Mutational analysis of a minibinder against a Bro family antirepressor

The starting design is a 67-residue, three-helix minibinder that lays its third helix across a Bro family antirepressor, with the other two helices touching the flanks of the site. All structures and outcomes here are computed predictions, and none has been measured.

Target sequence, which may be one domain of the protein: MANELQVFAEQEILGKDFKIYGSIENPLFLAKDVSDWIEHSKTSMMLNSIEEDEKLRETILTSGQNREMWFLTEDGMYEVLMQSRKPVAKEFKKQIKVIMKSIRKNGAYMTDVTLEKSNY

Starting binder sequence: MQEEIYRVVERRVNKLRPVARNEKQEEVARELRRIAKEALKKGNIIQFILLMAYARRLIEAFERQQQ

The two are predicted to dock like this:
Amino acid sequence: MANELQVFAEQEILGKDFKIYGSIENPLFLAKDVSDWIEHSKTSMMLNSIEEDEKLRETILTSGQNREMWFLTEDGMYEVLMQSRKPVAKEFKKQIKVIMKSIRKNGAYMTDVTLEKSNY
Amino acid sequence: MQEEIYRVVERRVNKLRPVARNEKQEEVARELRRIAKEALKKGNIIQFILLMAYARRLIEAFERQQQ
């Protein structure tokens, strides 16, 4: 069988259709789309800021040609957003902060191990 | 197509419950489930995916502490 990566969903963000590849269980995001979405100045610099297991190359069909492109895993997408200071990332981080406040307020289990992994 | 996506989403959200070992952890899991389900109802699939990535990191941290 051909080893083609499939788009399983699309979502409009800021007037732009954002394609989600792979599956809901293992989503992949085209690195160029992510850098455009978060207004990162250069896709390659964004890619260098994350770990090797948070990105991968896959072939997709573009304009009738197979092209090998960089994709982010869901972990890669999470890390890029956590590192960004752009407006779209700030909205995501606000949601995370609400959750973290709820964890601390309820005495919920949020260990130094979790915080240590989220530090760079 | 969307029905299968919703079924997979419900399965991923429900995995948050098994790692809760006390009342406080259950409250966190419940809150994450609530926020994730709201994102899905609004059609914000990307927010749902990112919340699940955060939840997975949290689950992994809980499991390490049980050693």
């Amino acid at each position: 069988m051909a080893n083609e990566l499939q788009v399983f969903a699309e979502q409009e963000i800021l007037g732009k259709d954002f394609k989600i590849y792979g599956s809901i269980e293992n989503p992949l995001f085209l690195a160029k789309d992510v850098s455009d979405w978060i207004e990162h100045s250069k896709t390659s610099m964004m890619l260098n800021s994350i770990e090797e297991d948070e990105k991968l190359r896959e072939t997709i069909l573009t304009s009738g040609q197979n092209r090998e492109m960089w994709f982010l895993t869901e972990d890669g997408m999470y890390e890029v957003l956590m590192q960004s200071r752009k407006p779209v990332a700030k909205e995501f981080k606000k949601q995370i902060k609400v959750i973290m406040k709820s964890i601390r307020k309820n005495g919920a289990y949020m260990t130094d191990v979790t915080l240590e992994k989220s530090n760079y | 197509m969307q029905e299968e996506i919703y079924r997979v989403v419900e399965r991923r959200v429900n995995k948050l419950r098994p790692v809760a070992r006390n009342e406080k952890q259950e409250e966190v899991a419940r809150e994450l489930r609530r926020i994730a389900k709201e994102a899905l109802k609004k059609g914000n699939i990307i927010q749902f995916i990112l919340l699940m990535a955060y939840a997975r990191r949290l689950i992994e941290a809980f499991e390490r502490q049980q050693q």

On binder helix 3, Ile45 and Ile46 make backbone hydrogen bonds to target Gln11. Binder Ile49 nestles among target Ile20, Ile24, Pro27 and Phe29, while binder Leu50 and Tyr54 cover a hydrophobic surface that includes target Met77, Tyr78, Phe92 and Ile99. Binder Arg56 and Arg57 pair with an acidic patch around target Glu74, Asp75 and Glu79. Helix 1 leans on target Ile24 and Glu25, and helix 2 runs along target Ile99 and Ile103.

The first variant, P18R, greatly improves the modelled interface. Neither proline nor arginine at this helix 1 position keeps a steady contact with the target. Elsewhere, binder Met1 comes to rest on target Phe8, and binder Arg12 loses a hydrogen bond to the backbone of target Ile24. The contacts do not explain so large a gain, though proline disrupts helical hydrogen bonding and replacing it may steady the fold. This variant becomes the working design.

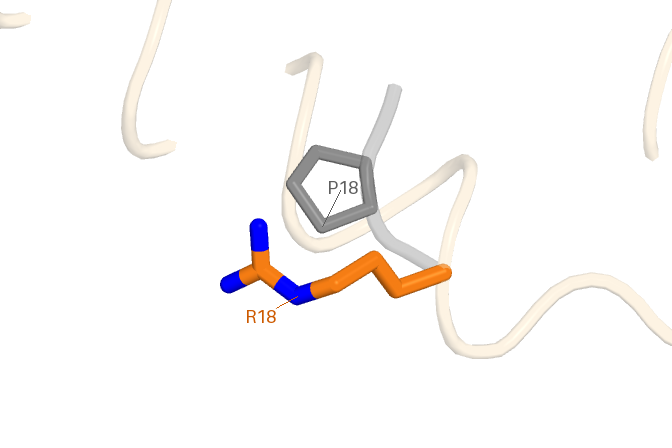
P18R, with no target residue near enough to draw; close-ups show the old side chain in gray, the new one in orange and target residues in blue. Dashes in these pictures mark polar contacts in a single prediction; the text counts only contacts that most of the models share.

L32F+I49Q is predicted to be strongly deleterious. In the working design, Leu32 on helix 2 touches target Ile99, and Ile49 fills the patch around target Ile20 and Phe29. The variant cannot be placed reliably on the target. Burying a polar amide among nonpolar side chains is a plausible cost, but the larger phenylalanine could also crowd its site. Neither mutation is kept.

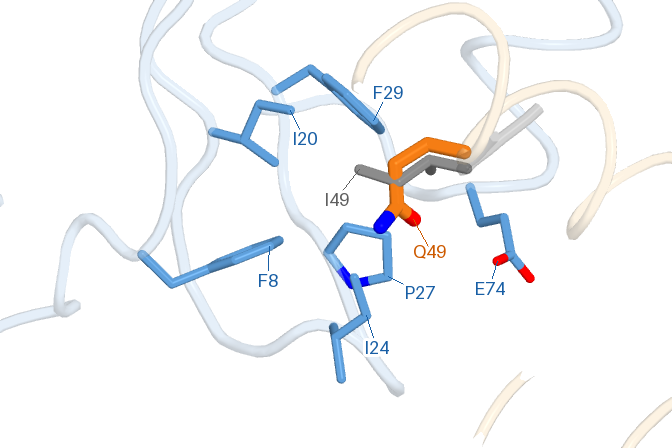
I49Q with target Phe8, Ile20, Ile24, Pro27, Phe29 and Glu74.

With V8T+R34L, the modelled interaction gets much weaker, and the pair is dropped. Binder Val8 lies against target Ile24 and Glu25, whereas Arg34 on helix 2 only grazes target Val98. No dependable binding geometry remains after the change. Threonine puts a hydroxyl into a packing contact and leucine removes a peripheral charge, so either could be responsible.

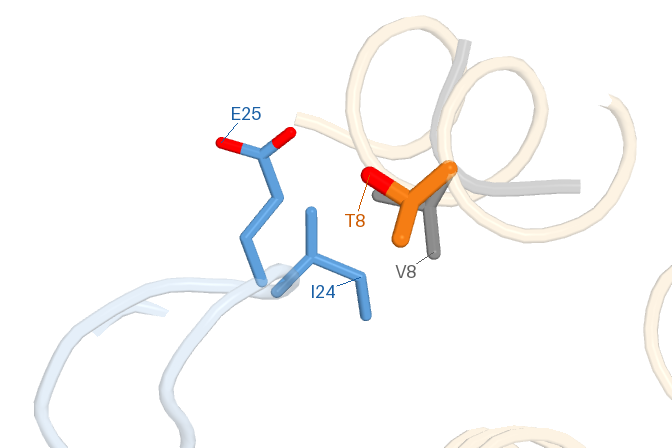
V8T beside target Ile24 and Glu25, with the variant overlaid on the earlier design's pose.

The modelled interface deteriorates sharply with F48Y+L50F. On helix 3, Phe48 contacts target Ile24, and Leu50 fits among target Met77, Tyr78, Leu81 and Phe92. The variant's placement is too uncertain to assign new contacts. A rigid ring may be too large for the leucine's pocket, although the added hydroxyl at position 48 cannot be excluded. The working design stands.

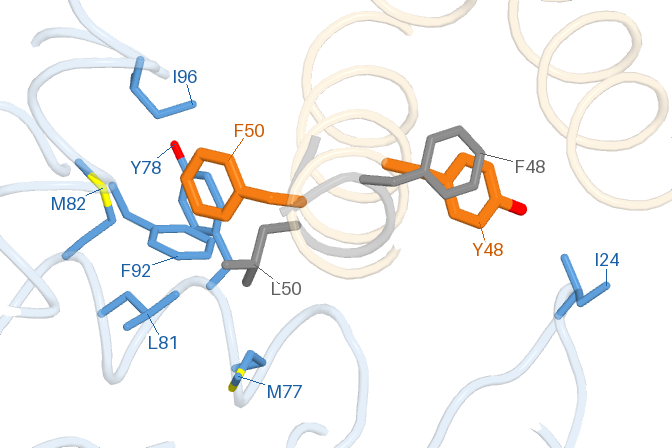
L50F and F48Y with target Ile24, Met77, Tyr78, Leu81, Met82, Phe92 and Ile96.

I5L is expected to reduce affinity. Both isomers at this helix 1 position touch target Ile24, but with leucine, binder Val8 loses contact with target Glu25 and binder Leu32 with target Ile99. Moving the side-chain branch may alter how the bundle sits. Ile5 stays.

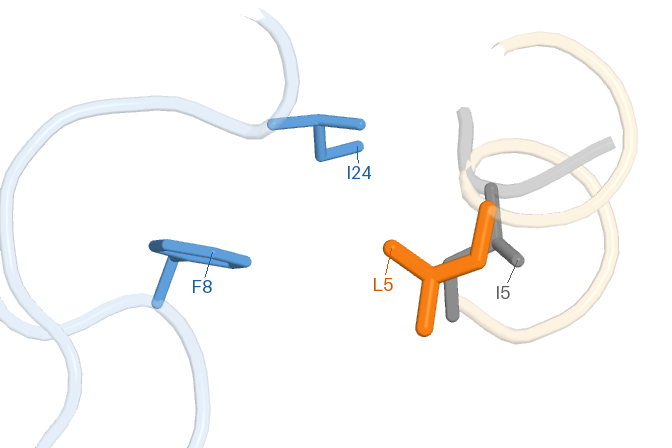
I5L near target Phe8 and Ile24.

A61H is predicted to be roughly neutral. Ala61, late in helix 3, only brushes target Thr111, Asp112 and Val113, and histidine finds no lasting partner. There seems to be little to lose here and nothing gained, so the working design keeps alanine.

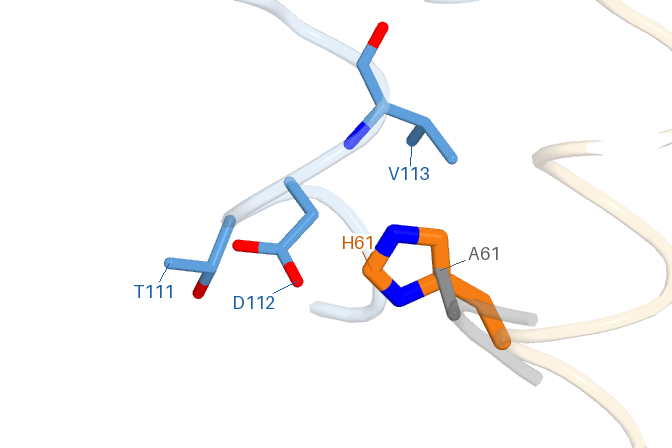
A61H near target Thr111, Asp112 and Val113.

R12L+I46K makes the modelled interaction far weaker and is discarded. Arg12 on helix 1 forms a salt bridge with target Glu74, and binder Ile46 sits against target Gln11, Ile13, Phe18, Ile20 and Trp37. The variant has no well-defined bound position. Leucine cannot form the salt bridge and lysine brings a charge to a largely nonpolar patch, so both may contribute.

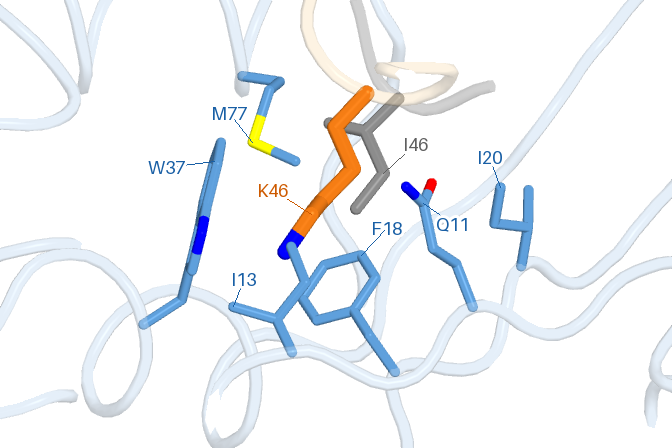
I46K with target Gln11, Ile13, Phe18, Ile20, Trp37 and Met77.

L50H+Y54L is expected to reduce affinity substantially. Binder Leu50 occupies the pocket at target Met77 and Phe92, and Tyr54, one turn along, covers target Tyr78, Ile96, Ile99 and Val113. No convincing complex emerges with both replaced. A polar imidazole probably suits the pocket poorly, but this variant does not separate the two mutations. The pair is set aside.

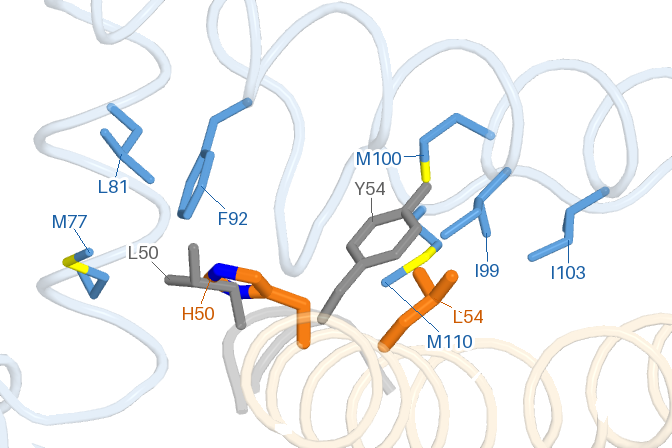
Y54L and L50H with target Met77, Leu81, Phe92, Ile99, Met100, Ile103 and Met110.

Under R34M+Q47N, the modelled interface deteriorates severely. Gln47 on helix 3 touches and hydrogen bonds to target Gln95, while binder Arg34 hardly reaches the target. The variant's contacts cannot be read with confidence, leaving the cause open. Arg34 is also replaced in V8T+R34L, which hints that it matters for the binder's fold or charge, but neither variant isolates it. The working design is unchanged.

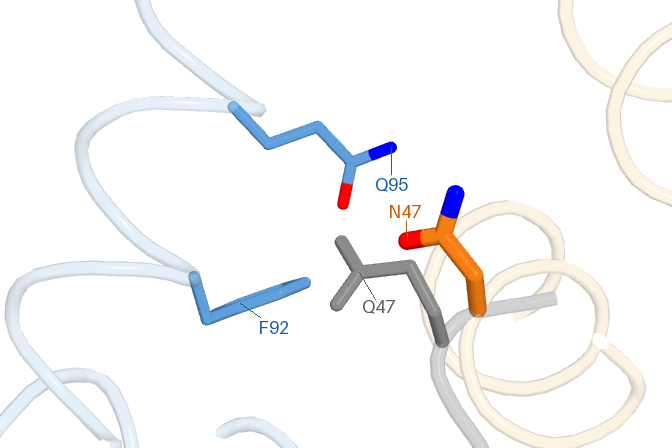
Q47N beside target Phe92 and Gln95.

I35V+R57N is predicted to be deleterious and is not adopted. On helix 2, Val35 keeps target Ile99 but no longer reaches Gln95 or Val98. Binder Arg57 forms salt bridges with target Glu54, Asp75 and Glu79, whereas asparagine retains only the contact with Tyr78. Helix 2 picks up contacts with target Ser102 and Asn106, but binder Gln47 loses its hydrogen bond. Removing a positive charge from the acidic patch is a likely cost, possibly compounded by the shorter valine.

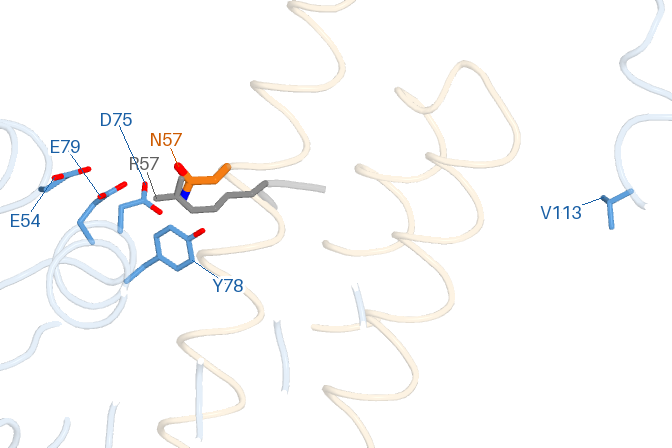
R57N with target Glu54, Asp75, Tyr78, Glu79 and Val113.

With E31R+Y54L, the modelled interaction gets much stronger. Glu31 on helix 2 simply touches target Ile99; arginine keeps that contact, lies along Lys101 and hydrogen bonds to the backbone of Val98. Binder Leu54 holds target Tyr78 and Ile99 while giving up Ile96 and Val113. Binder Leu58 now reaches target Met100, and binder Ala61 meets target Tyr109, so the smaller residue may let helix 3 settle closer. Neither mutation can be credited alone, but the result points to histidine as the likelier problem in L50H+Y54L. Both mutations join P18R in the working design.

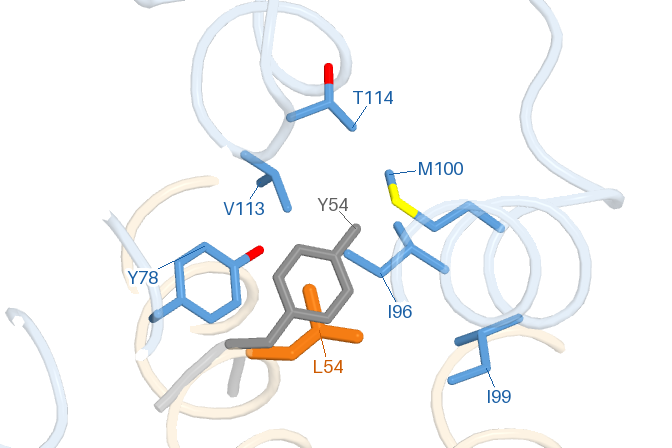
Y54L with target Tyr78, Ile96, Ile99, Met100, Val113 and Thr114.

I45K weakens the modelled interaction. At the start of helix 3, lysine preserves the backbone hydrogen bond to target Gln11, touches Ala9 and bonds to the backbone of Glu10, but it abandons the isoleucine's contact with target Ile20. Binder Ala61 also leaves target Tyr109. The new polar contact apparently does not repay the lost hydrophobic packing, and Ile45 is retained.

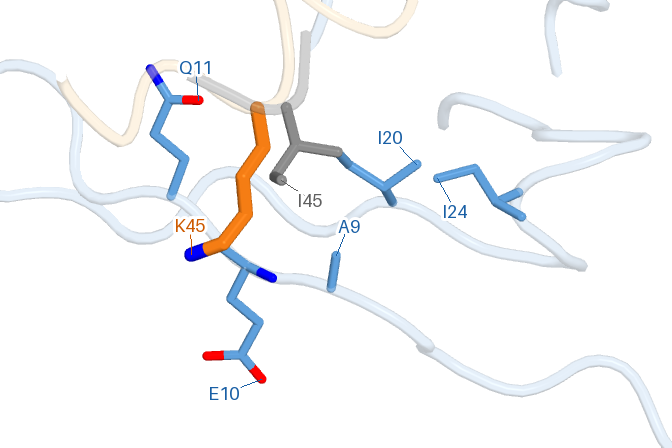
I45K with target Ala9, Glu10, Gln11, Ile20 and Ile24.

K24E+Q47L is expected to enhance affinity. Binder Glu24, early in helix 2, keeps the backbone hydrogen bond to target Ser102 and adds contact with Ile103; its charge may also suit nearby target Arg104 and Lys105, though no salt bridge appears. Binder Leu47 trades the hydrogen bond to target Gln95 for contact with Phe92, plausibly extending the hydrophobic core of the interface. That bond therefore looks dispensable. On helix 1, Ile5 gains contact with target Ile24 and Arg7 with target Glu25, which also ends up near the like-charged binder Glu4. Binder Arg56 loses its salt bridge to target Glu74. Both mutations are carried forward, their separate shares unknown.

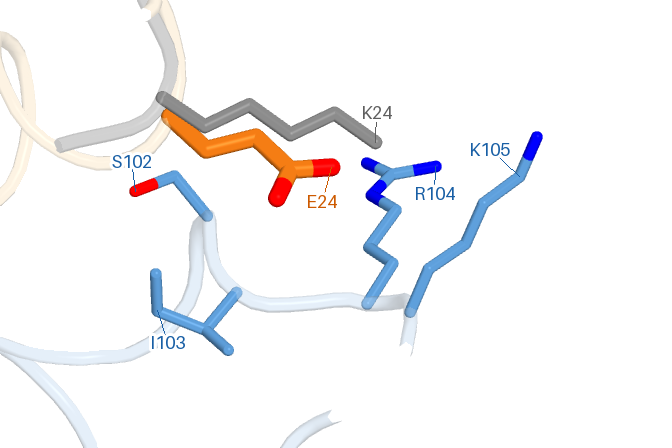
K24E with target Ser102, Ile103, Arg104 and Lys105.

The modelled interface deteriorates with V28A+M52R. Ala28 on helix 2 still touches target Ile99 and Ile103, though it offers less surface than valine. On helix 3, Met52 scarcely meets target Glu74, whereas arginine forms a salt bridge to it and bonds to the backbone of target Ile24. Meanwhile, binder Met1 loses target Phe8 and binder Arg7 loses target Glu25. Thinner packing or the helix 1 losses may outweigh the new bonds. Neither mutation is kept.

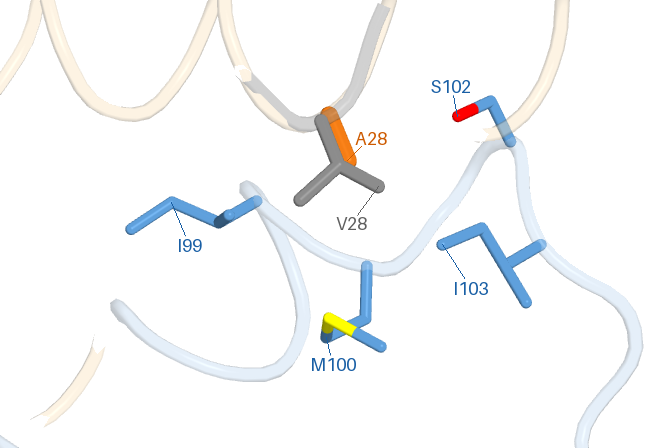
V28A with target Ile99, Met100, Ser102 and Ile103.

I5L+N44D is predicted to be deleterious. Binder Leu5 still contacts target Ile24, and Asp44, in the loop before helix 3, keeps the hydrogen bond to target Gln11. Binder Arg7 loses its salt bridge to target Glu25, while binder Arg12 and Arg56 gain bridges to Glu25 and Glu74, respectively. These exchanges give no clear explanation. The result echoes I5L alone, so the effect of N44D is unresolved, and the pair is dropped.

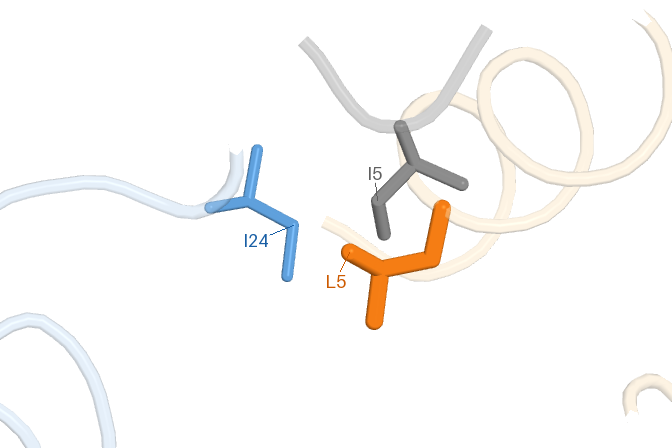
I5L beside target Ile24.

E4F+R57K is expected to reduce affinity greatly. Phenylalanine on helix 1 removes the like-charge encounter with target Glu25 and rests on Ile24, but binder Arg7 loses its bridge to Glu25. Binder Lys57 keeps target Asp75 and Tyr78 yet misses Glu79, and binder Leu58 parts from target Met110. Arginine's broad guanidinium probably spans two carboxylates better than lysine's amine, although E4F may share the cost. The working design stays as it is.

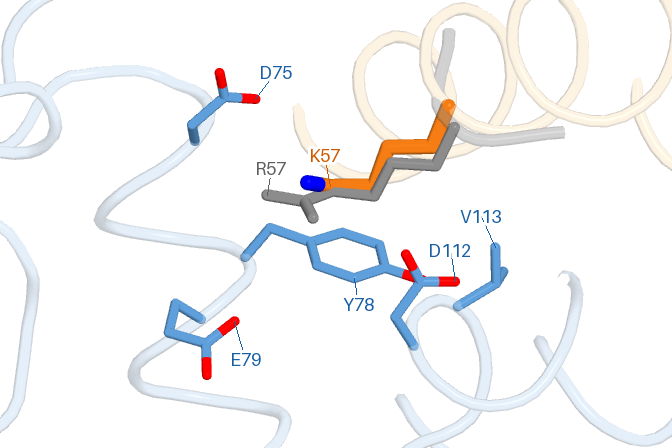
R57K with target Asp75, Tyr78, Glu79, Asp112 and Val113.

The best design overall is P18R+K24E+E31R+Q47L+Y54L, whose interface is confidently modelled and predicted to be far better than that of the starting design.

Final binder sequence: MQEEIYRVVERRVNKLRRVARNEEQEEVARRLRRIAKEALKKGNIILFILLMALARRLIEAFERQQQ

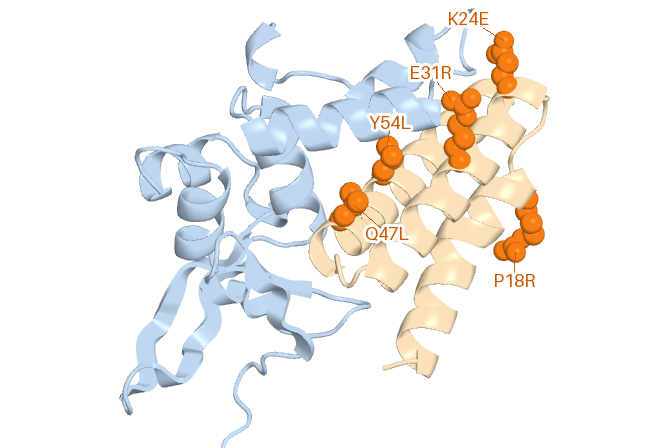
The final complex, with the target in pale blue, the binder in pale orange and side chains that differ from the start as orange spheres.

Against this target, the predictions favor an aliphatic face on binder helix 3. Ile45, Ile46 and Ile49 cover the region around target Ile20, anchored by backbone hydrogen bonds to target Gln11. Leucines at binder positions 47, 50, 54 and 58 follow the helical surface formed by target Met77, Tyr78, Phe92, Ile99 and Met100. On the flanks, the favored residues are binder Ile5 and Val8 against target Ile24, and binder Val28, Leu32 and Ile35 against target Ile99.

Around that core, the predictions favor arginine: binder Arg57 between target Asp75 and Glu79, the helix 1 arginines facing target Glu25 and Glu74, and binder Arg31 reaching the backbone of target Val98. They also prefer arginine to proline at binder position 18, away from the interface. They argue against polar or charged side chains at binder positions 45, 46, 49 and 50, a ring at 50, leucine at 5, and replacing Arg57 or perhaps Arg34. Most of these preferences are inferred from paired mutations, and an added hydrogen bond or salt bridge is no guarantee of a better modelled interface when packing is lost alongside it.